# The Ricin B Lectin Domain of *Cutaneotrichosporon*: A Minibinder Interface Read Residue by Residue

The target is a Ricin B lectin domain-containing protein from *Cutaneotrichosporon*, and the binder is a small helical protein of 68 residues.

Target sequence: MYIPSWATQALALLSALSPVTRAPQRTWHLLGQDGDGKTCYLAVDKIERGAKAKLAVVDGDAPPADDGVWAVQPVSGAWLWKLFVPDTNLCLRSHLATESGRIRTVELAECDATLPGAADTWELDWLDDTRTHASFILLDDTRFRLSFKDHTVGAVRHVKGWEKDFEVRKAAWGDLESEGA

Starting binder sequence: MRRRRRAIRRLFRRDFAAGKRLLLKLAKDKGYSSPRQQRILDRLENLKGKPEEREAYIEFKLRLFLDD

A structure prediction model generated the structures and binding outcomes described here; none was measured.

The binder lies across a mixed surface. The target offers a greasy, aromatic patch (W6, L13 and L14 on a helix; W79 and I137 on strands) beside an acidic stretch (E123, D125, D128, D129), with R131 adding a positive charge nearby. In the starting design, helix 3 of the binder brings arginines to the acidic side: R36 pairs with D125, R39 with D129, and R43 packs against W79. Helix 4 covers the greasy side. There F60 sits among W79, E123, I137, L139 and T142, with Y57 on W79, L64 on I137 and T142, E53 hydrogen-bonded to S76 and W79, and K61 paired with E123.

Each mutant below is built on the reference, meaning the best design so far, and replaces it only if it is predicted to bind better.

## 1. R36Y/E53S/K61N

Introducing R36Y/E53S/K61N into the binder is predicted to decrease its affinity for the target, so the reference stands. On helix 3, R36 forms a salt bridge with the target's D125; on helix 4, K61 does the same with E123, and E53 hydrogen-bonds to S76 and W79. The model finds no reliable placement for the mutant. Loss of two positive charges facing acidic residues probably contributes, though the three replacements are not separated.

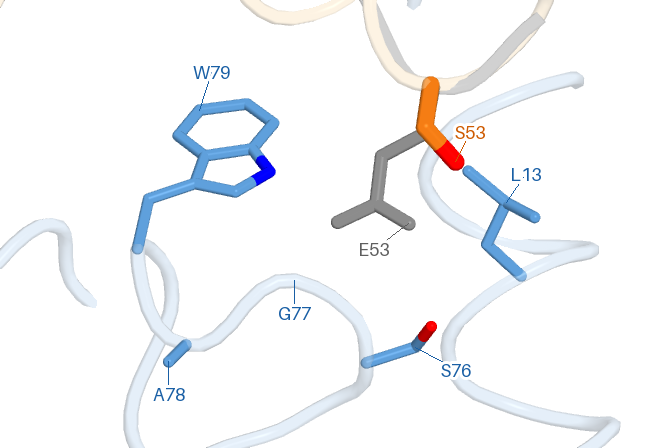
E53S, laid onto the earlier design's pose, near target residues S76, G77 and W79, with the old side chain gray, the new one orange and the target blue. Only one of the repeated predictions is pictured each time, with dashes for its possible hydrogen bonds; the text counts only contacts that most of the models share.

## 2. E59L/F60Q

In comparison to the reference, the mutant carrying E59L/F60Q shows a predicted loss of affinity, and it is not carried forward. Both positions are on helix 4. E59 has no steady contact with the target, whereas F60 packs on W79, E123, I137, L139 and T142. No contacts can be read with confidence for the mutant. A polar glutamine is likely a poor substitute for an aromatic ring in this largely greasy pocket.

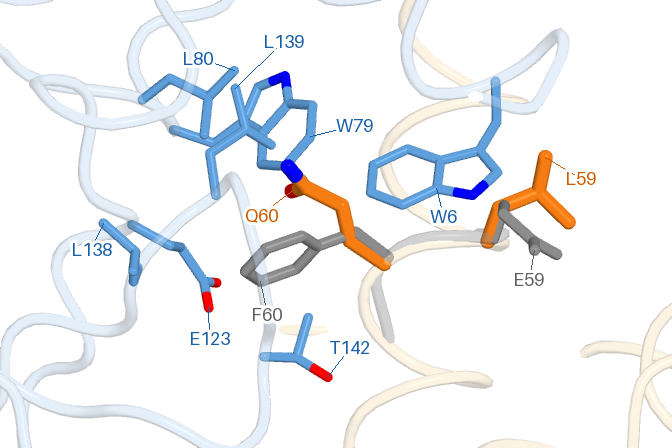
F60Q and E59L, laid onto the earlier design's pose, near target residues W6, W79, E123 and L139.

## 3. R39K/E59Y

The binding outcome for R39K/E59Y, with the reference as the point of comparison, is a predicted loss; the reference is kept. R39, on helix 3, bonds to the backbone of W126 and D128 and pairs with D129, but also lies close to the like-charged R131. Lysine keeps the positive charge, and so perhaps that repulsion too. The mutant's pose is too uncertain to show what either K39 or Y59 does.

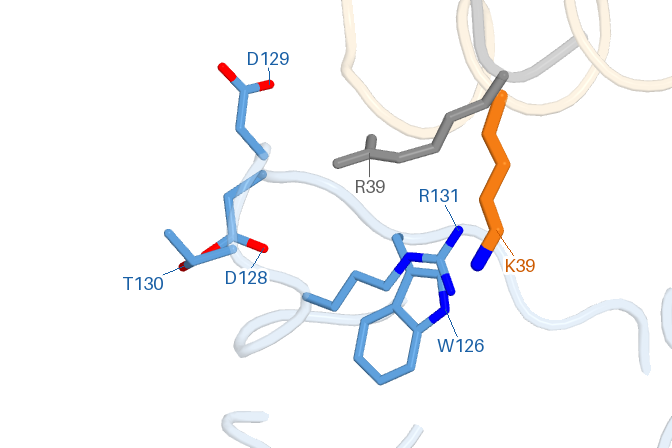
R39K, laid onto the earlier design's pose, near target residues W126, D128, D129 and R131.

## 4. R39F/Y57W

The interaction made by the R39F/Y57W mutant is predicted to lose strength against the reference, which remains in place. F39 cannot supply the hydrogen bonds and salt bridge that R39 makes to the loop after W126, a plausible cost. On helix 4, Y57 packs on W79, and W57 offers a larger aromatic surface there. The prediction leaves the new contacts unresolved, so neither replacement can be singled out.

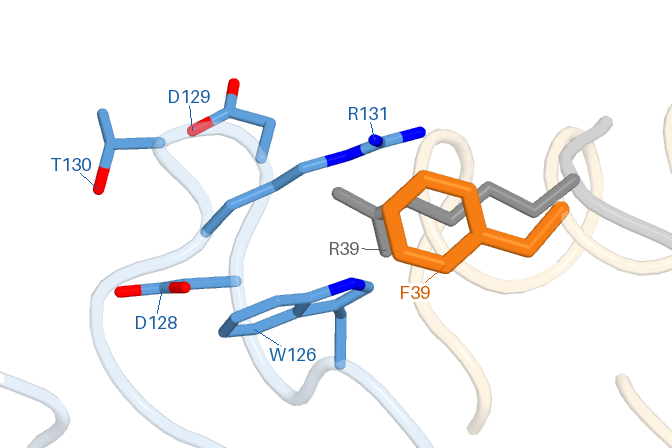
R39F near target residues W126, D128, D129 and R131.

## 5. L47M/F60G/L64Q

The L47M/F60G/L64Q mutant is predicted to bind the target less avidly than the reference, and is set aside. L47, on helix 3, only skirts G77 and W79. On helix 4, F60 fills the pocket around W79 and I137, and L64 packs on I137 and T142. Glycine has no side chain and glutamine is polar, so greasy contact is probably lost. The mutant yields no dependable interface to confirm it.

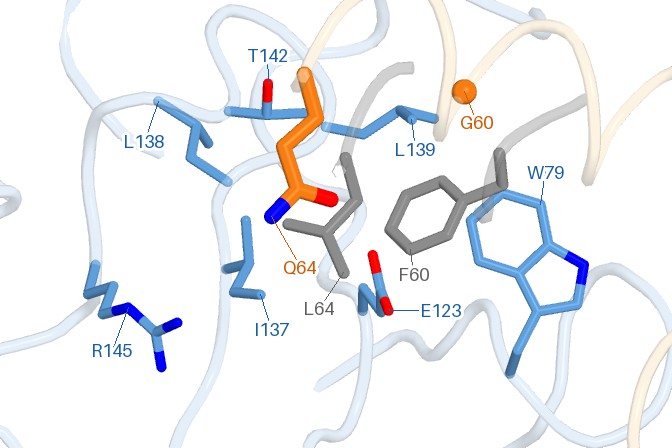
F60G and L64Q near target residues W79, E123, I137, L139 and T142.

## 6. R39K/L47H/F60N

Applied to the reference, R39K/L47H/F60N is predicted to disfavor binding, so nothing is carried forward. The old side chains are R39 at the acidic loop, L47 at the edge of W79, and F60 in the pocket between W79 and T142. How the new ones sit remains unclear. Asparagine is smaller and more polar than phenylalanine, which likely suits the pocket badly, but the three changes cannot be disentangled.

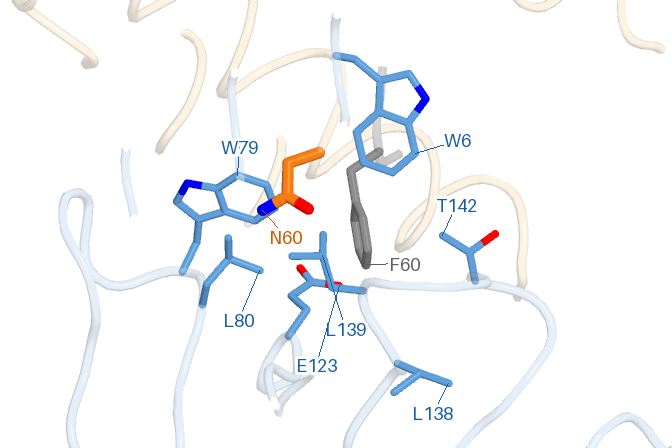
F60N, laid onto the earlier design's pose, near target residues W6, W79, E123, L139 and T142.

## 7. R2H/Y57M

Introducing R2H/Y57M into the binder is predicted to decrease its affinity for the target; the reference is unchanged. R2, on helix 1, has no steady target contact, while Y57 packs on W79 from helix 4. Methionine is still greasy but no longer aromatic, which may weaken the match to W79's ring. The mutant's own contacts are not confidently modelled.

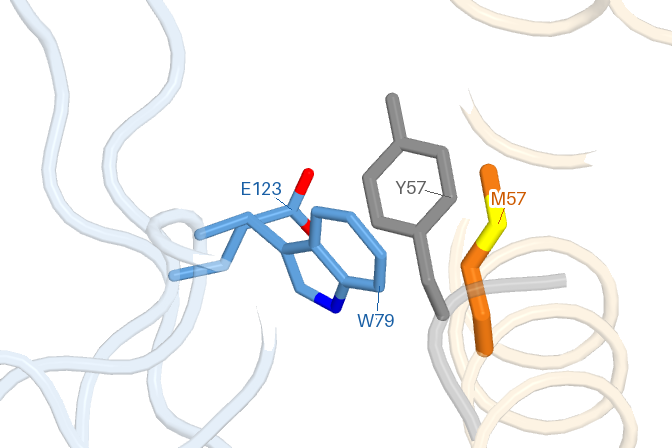
Y57M near target residues W79 and E123.

## 8. R39L/E53H/F60W

In comparison to the reference, the mutant carrying R39L/E53H/F60W shows a predicted loss of affinity, and the reference holds. L39 lacks the polar groups R39 uses at W126, D128 and D129; H53 replaces a glutamate bonded to S76 and W79; and W60 puts a bulkier ring where F60 packs. The missing polar contacts at 39 are one likely cost. With no settled pose, the shares of the three stay unknown.

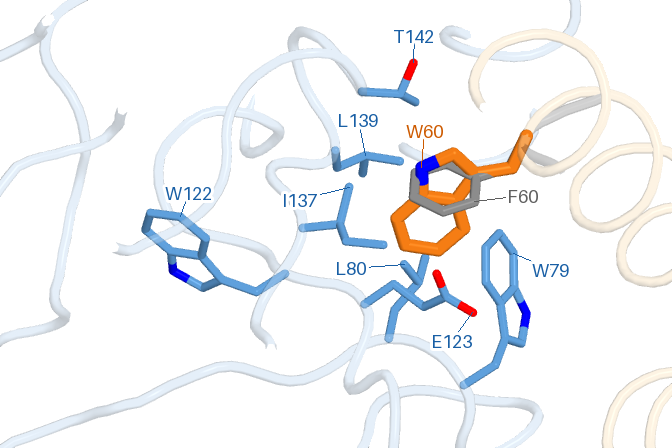
F60W, laid onto the earlier design's pose, near target residues W79, E123, I137, L139 and T142.

## 9. R39N/L64V

The binding outcome for R39N/L64V, with the reference as the point of comparison, is a large predicted gain, and N39 and V64 both enter the reference. N39 gives up the salt bridge with D129 but keeps a hydrogen bond to the backbone of W126. V64 still packs on I137 and T142. Nearby, R43 now pairs with E123. Asparagine may succeed at 39 because it stays polar while shedding the charge near R131, though V64 arrives with it and the credit is shared.

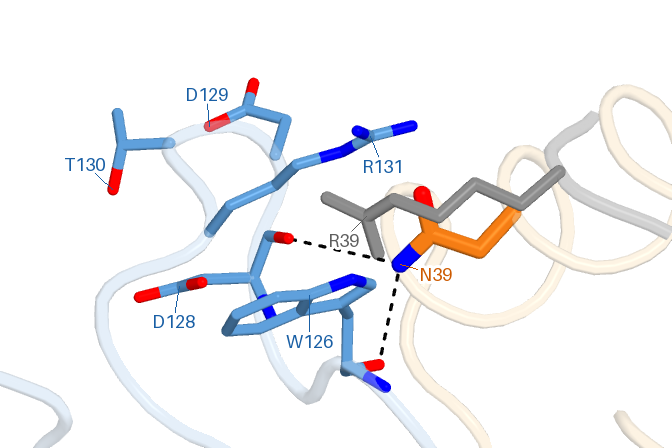
R39N near target residues W126, D128, D129 and R131.

## 10. K61D/R63K

The interaction made by the K61D/R63K mutant is predicted to lose much of its strength against the reference, which is retained. Both residues are on helix 4: K61 forms a salt bridge with E123, and R63 packs on T142. Aspartate would set a negative charge beside the target's own, so repulsion is the likeliest problem. R63K keeps its charge, but its effect is not isolated, and the model commits to no pose.

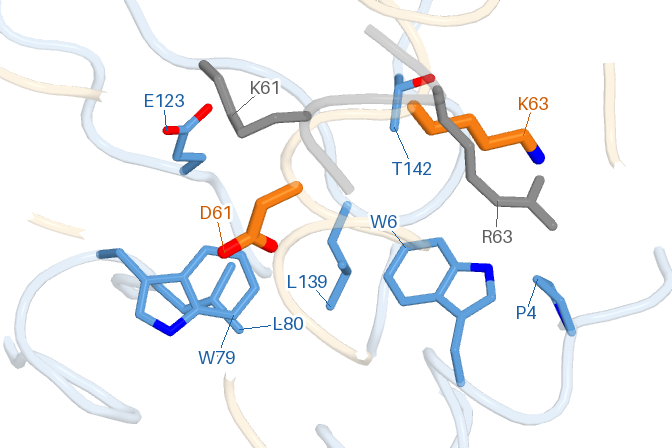
K61D and R63K, laid onto the earlier design's pose, near target residues W6, W79, E123 and T142.

## 11. A56W/E59F/R63Q

The A56W/E59F/R63Q mutant is predicted to bind the target far less avidly than the reference, and is dropped. On helix 4, A56 lies just within reach of W6 and W79, E59 packs on W6, and R63 packs on T142. Two large aromatic rings may crowd this stretch beside the target's helix. That remains a guess, since the predicted arrangement is not trustworthy.

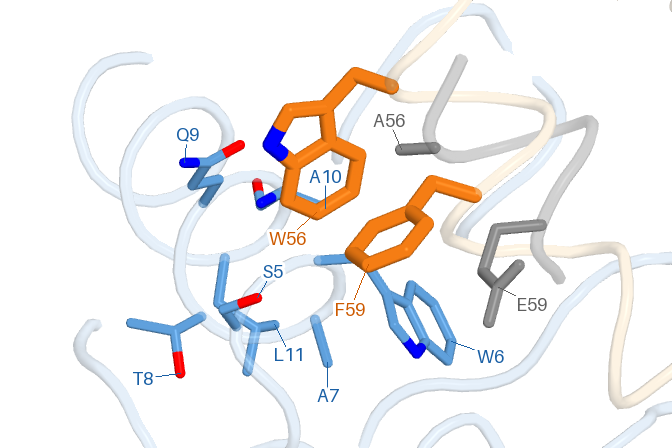
A56W and E59F, laid onto the earlier design's pose, near target residues W6, Q9 and A10.

## 12. P35A/Q38R

Applied to the reference, P35A/Q38R is predicted to favor binding, and both replacements are carried forward. They sit on helix 3, by the acidic loop. P35 packs on D128 and D129; A35 keeps only D128. Q38 has no steady contact, but R38 forms a salt bridge with D129, the partner left free when R39 became asparagine. That new charge pairing is the likely benefit, though the two changes are not tested apart.

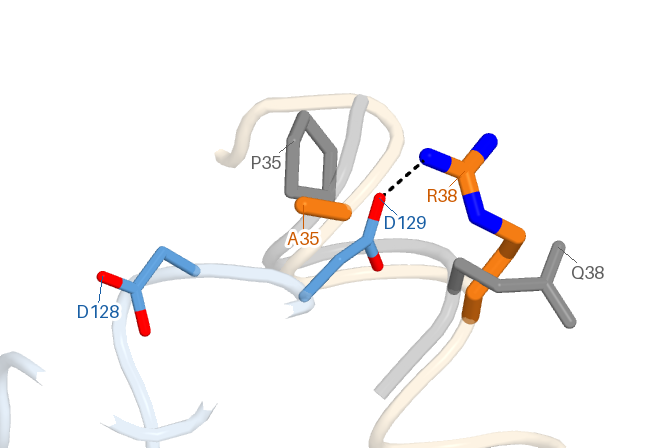
P35A and Q38R near target residues D128 and D129.

## 13. R2A/K25Q

Introducing R2A/K25Q into the binder leaves its predicted affinity for the target about the same, and the reference is not replaced. R2 on helix 1 and K25 on helix 2 have no steady target contact, before or after. K61 loses its packing on E123, but this seems to matter little. Residues this far from the interface would be expected to have small effects.

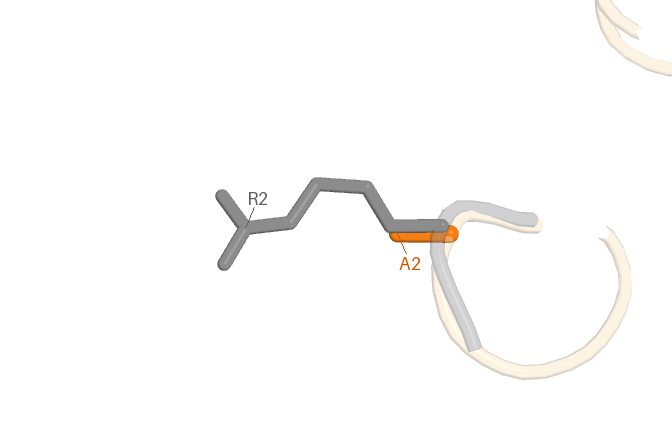
R2A, with no target residue close enough to be drawn.

## 14. M1S/R9K/A56M

In comparison to the reference, the mutant carrying M1S/R9K/A56M shows a predicted gain in affinity, and all three replacements join the reference. M1, in the leading loop, and R9, on helix 1, do not touch the target in either form. A56, on helix 4, merely approaches L13 and W79, whereas M56 packs on A10, L13 and L14. A longer, greasy side chain reaching the target's helix plausibly helps, even though R43 loses a hydrogen bond to the backbone of A78.

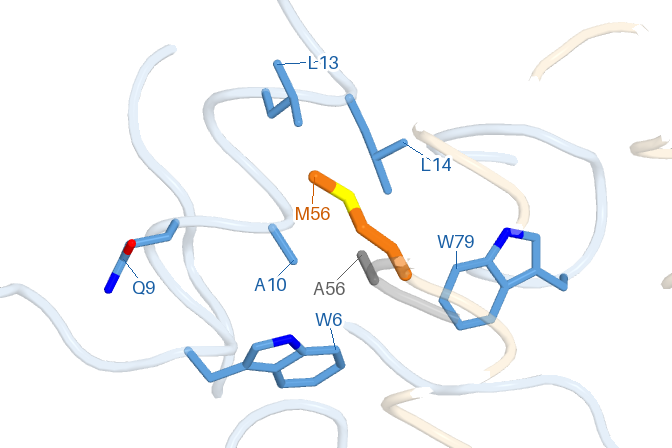
A56M near target residues W6, A10, L13, L14 and W79.

## 15. R63H/V64S

The binding outcome for R63H/V64S, with the reference as the point of comparison, is a large predicted loss, so the reference stays. R63 packs on W6 and T142; H63 still packs on W6 and hydrogen-bonds to it. S64 keeps T142 but loses I137, and small, polar serine is probably a weaker fit there than valine. Yet the binder also gains Y32 to D125 and D42 to R131, so the contacts do not account for the size of the loss.

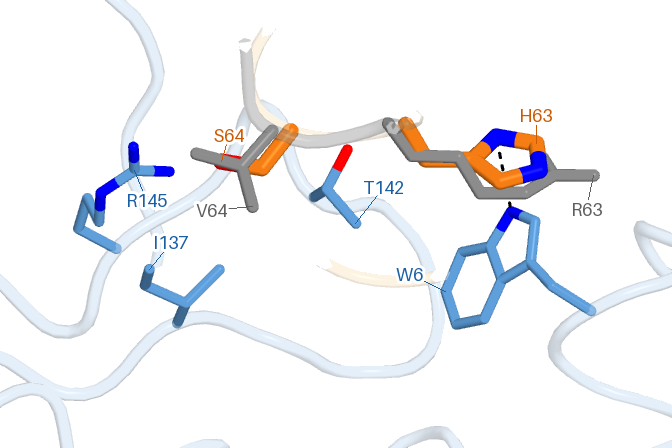
R63H and V64S near target residues W6, I137, T142 and R145.

## 16. R63Q/D67I

The interaction made by the R63Q/D67I mutant is predicted to keep roughly the strength of the reference, which is not replaced. On helix 4, Q63 holds T142 but gives up W6. Near the end of that helix, D67 only grazes R143, while I67 packs on it. The lost and gained packing may offset each other.

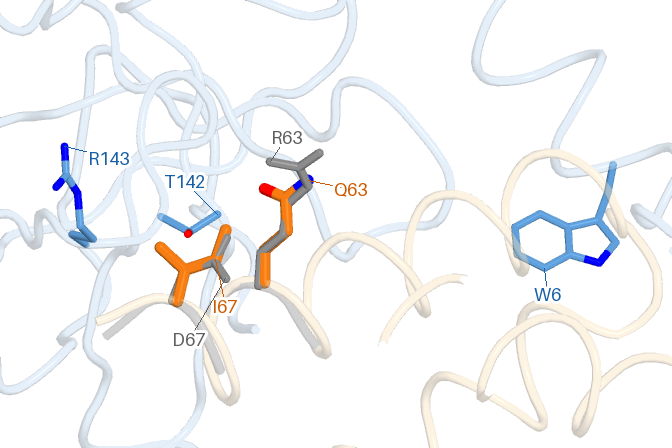
R63Q and D67I near target residues W6, T142 and R143.

## 17. A35L/R38N/R43V

The A35L/R38N/R43V mutant is predicted to bind the target far less avidly than the reference, and is not adopted. All three positions are on helix 3. L35 shifts its packing from D128 to D129, N38 loses the salt bridge with D129, and V43 keeps W79 but loses E123 and the backbone of L124. Two salt bridges to acidic residues disappear, the likeliest cause, and added packing by M56 on W79 and L139 does not compensate.

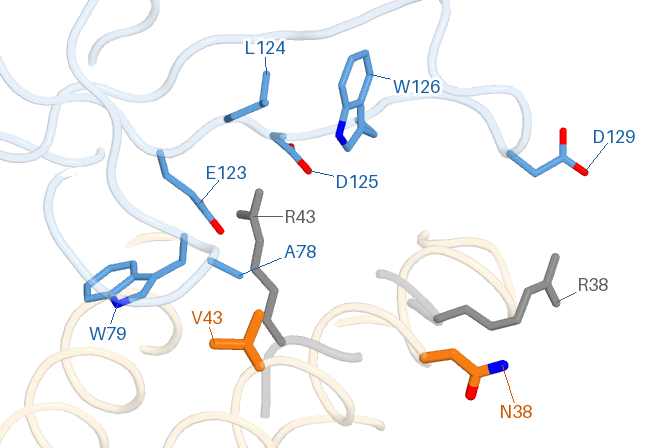
R43V and R38N near target residues W79, E123, L124 and D129.

## The final design

The best design is the mutant from section 14, which combines M1S, R9K, P35A, Q38R, R39N, A56M and L64V. It is predicted to bind far better than the starting design, with a confidently modelled interface.

Final binder sequence: SRRRRRAIKRLFRRDFAAGKRLLLKLAKDKGYSSARQRNILDRLENLKGKPEEREMYIEFKLRVFLDD

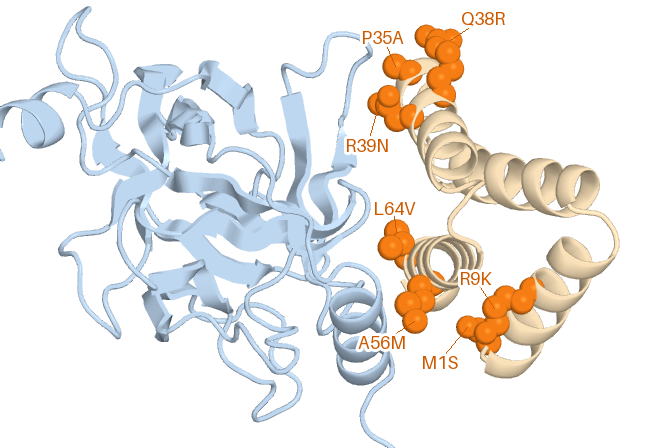
The whole final complex, with the target pale blue, the binder pale orange and the side chains that differ from the start shown as orange spheres.

## What this target wants from a binder

The predictions favor a binder with two distinct faces. Toward the acidic side, helix 3 needs positive charge in the right places: R36 for D125, R38 for D129 and R43 for E123, with K61 on helix 4 also serving E123. Mutants that remove these charges all fare worse, and the one that reverses K61 fares far worse, though always alongside other changes. Position 39 is different. Arginine, lysine, leucine and phenylalanine all trail designs with asparagine, which suggests a small, polar, uncharged residue near W126 and R131.

Toward the greasy side, helix 4 needs F60 in its pocket; glutamine, glycine, asparagine and even tryptophan appear only in weaker mutants. Y57 on W79 and E53 at S76 also look worth keeping. Position 64 seems to want a compact, greasy side chain such as valine, and position 56 a flexible one such as methionine rather than bulky tryptophan. Position 63 is less clear: glutamine appears once in a neutral mutant and once in a much weaker one.

What to avoid, then, is negative charge facing E123, polar residues in the F60 pocket, and the loss of arginines along the acidic edge. Most replacements were tried in company, so these are preferences to test one at a time, not settled rules.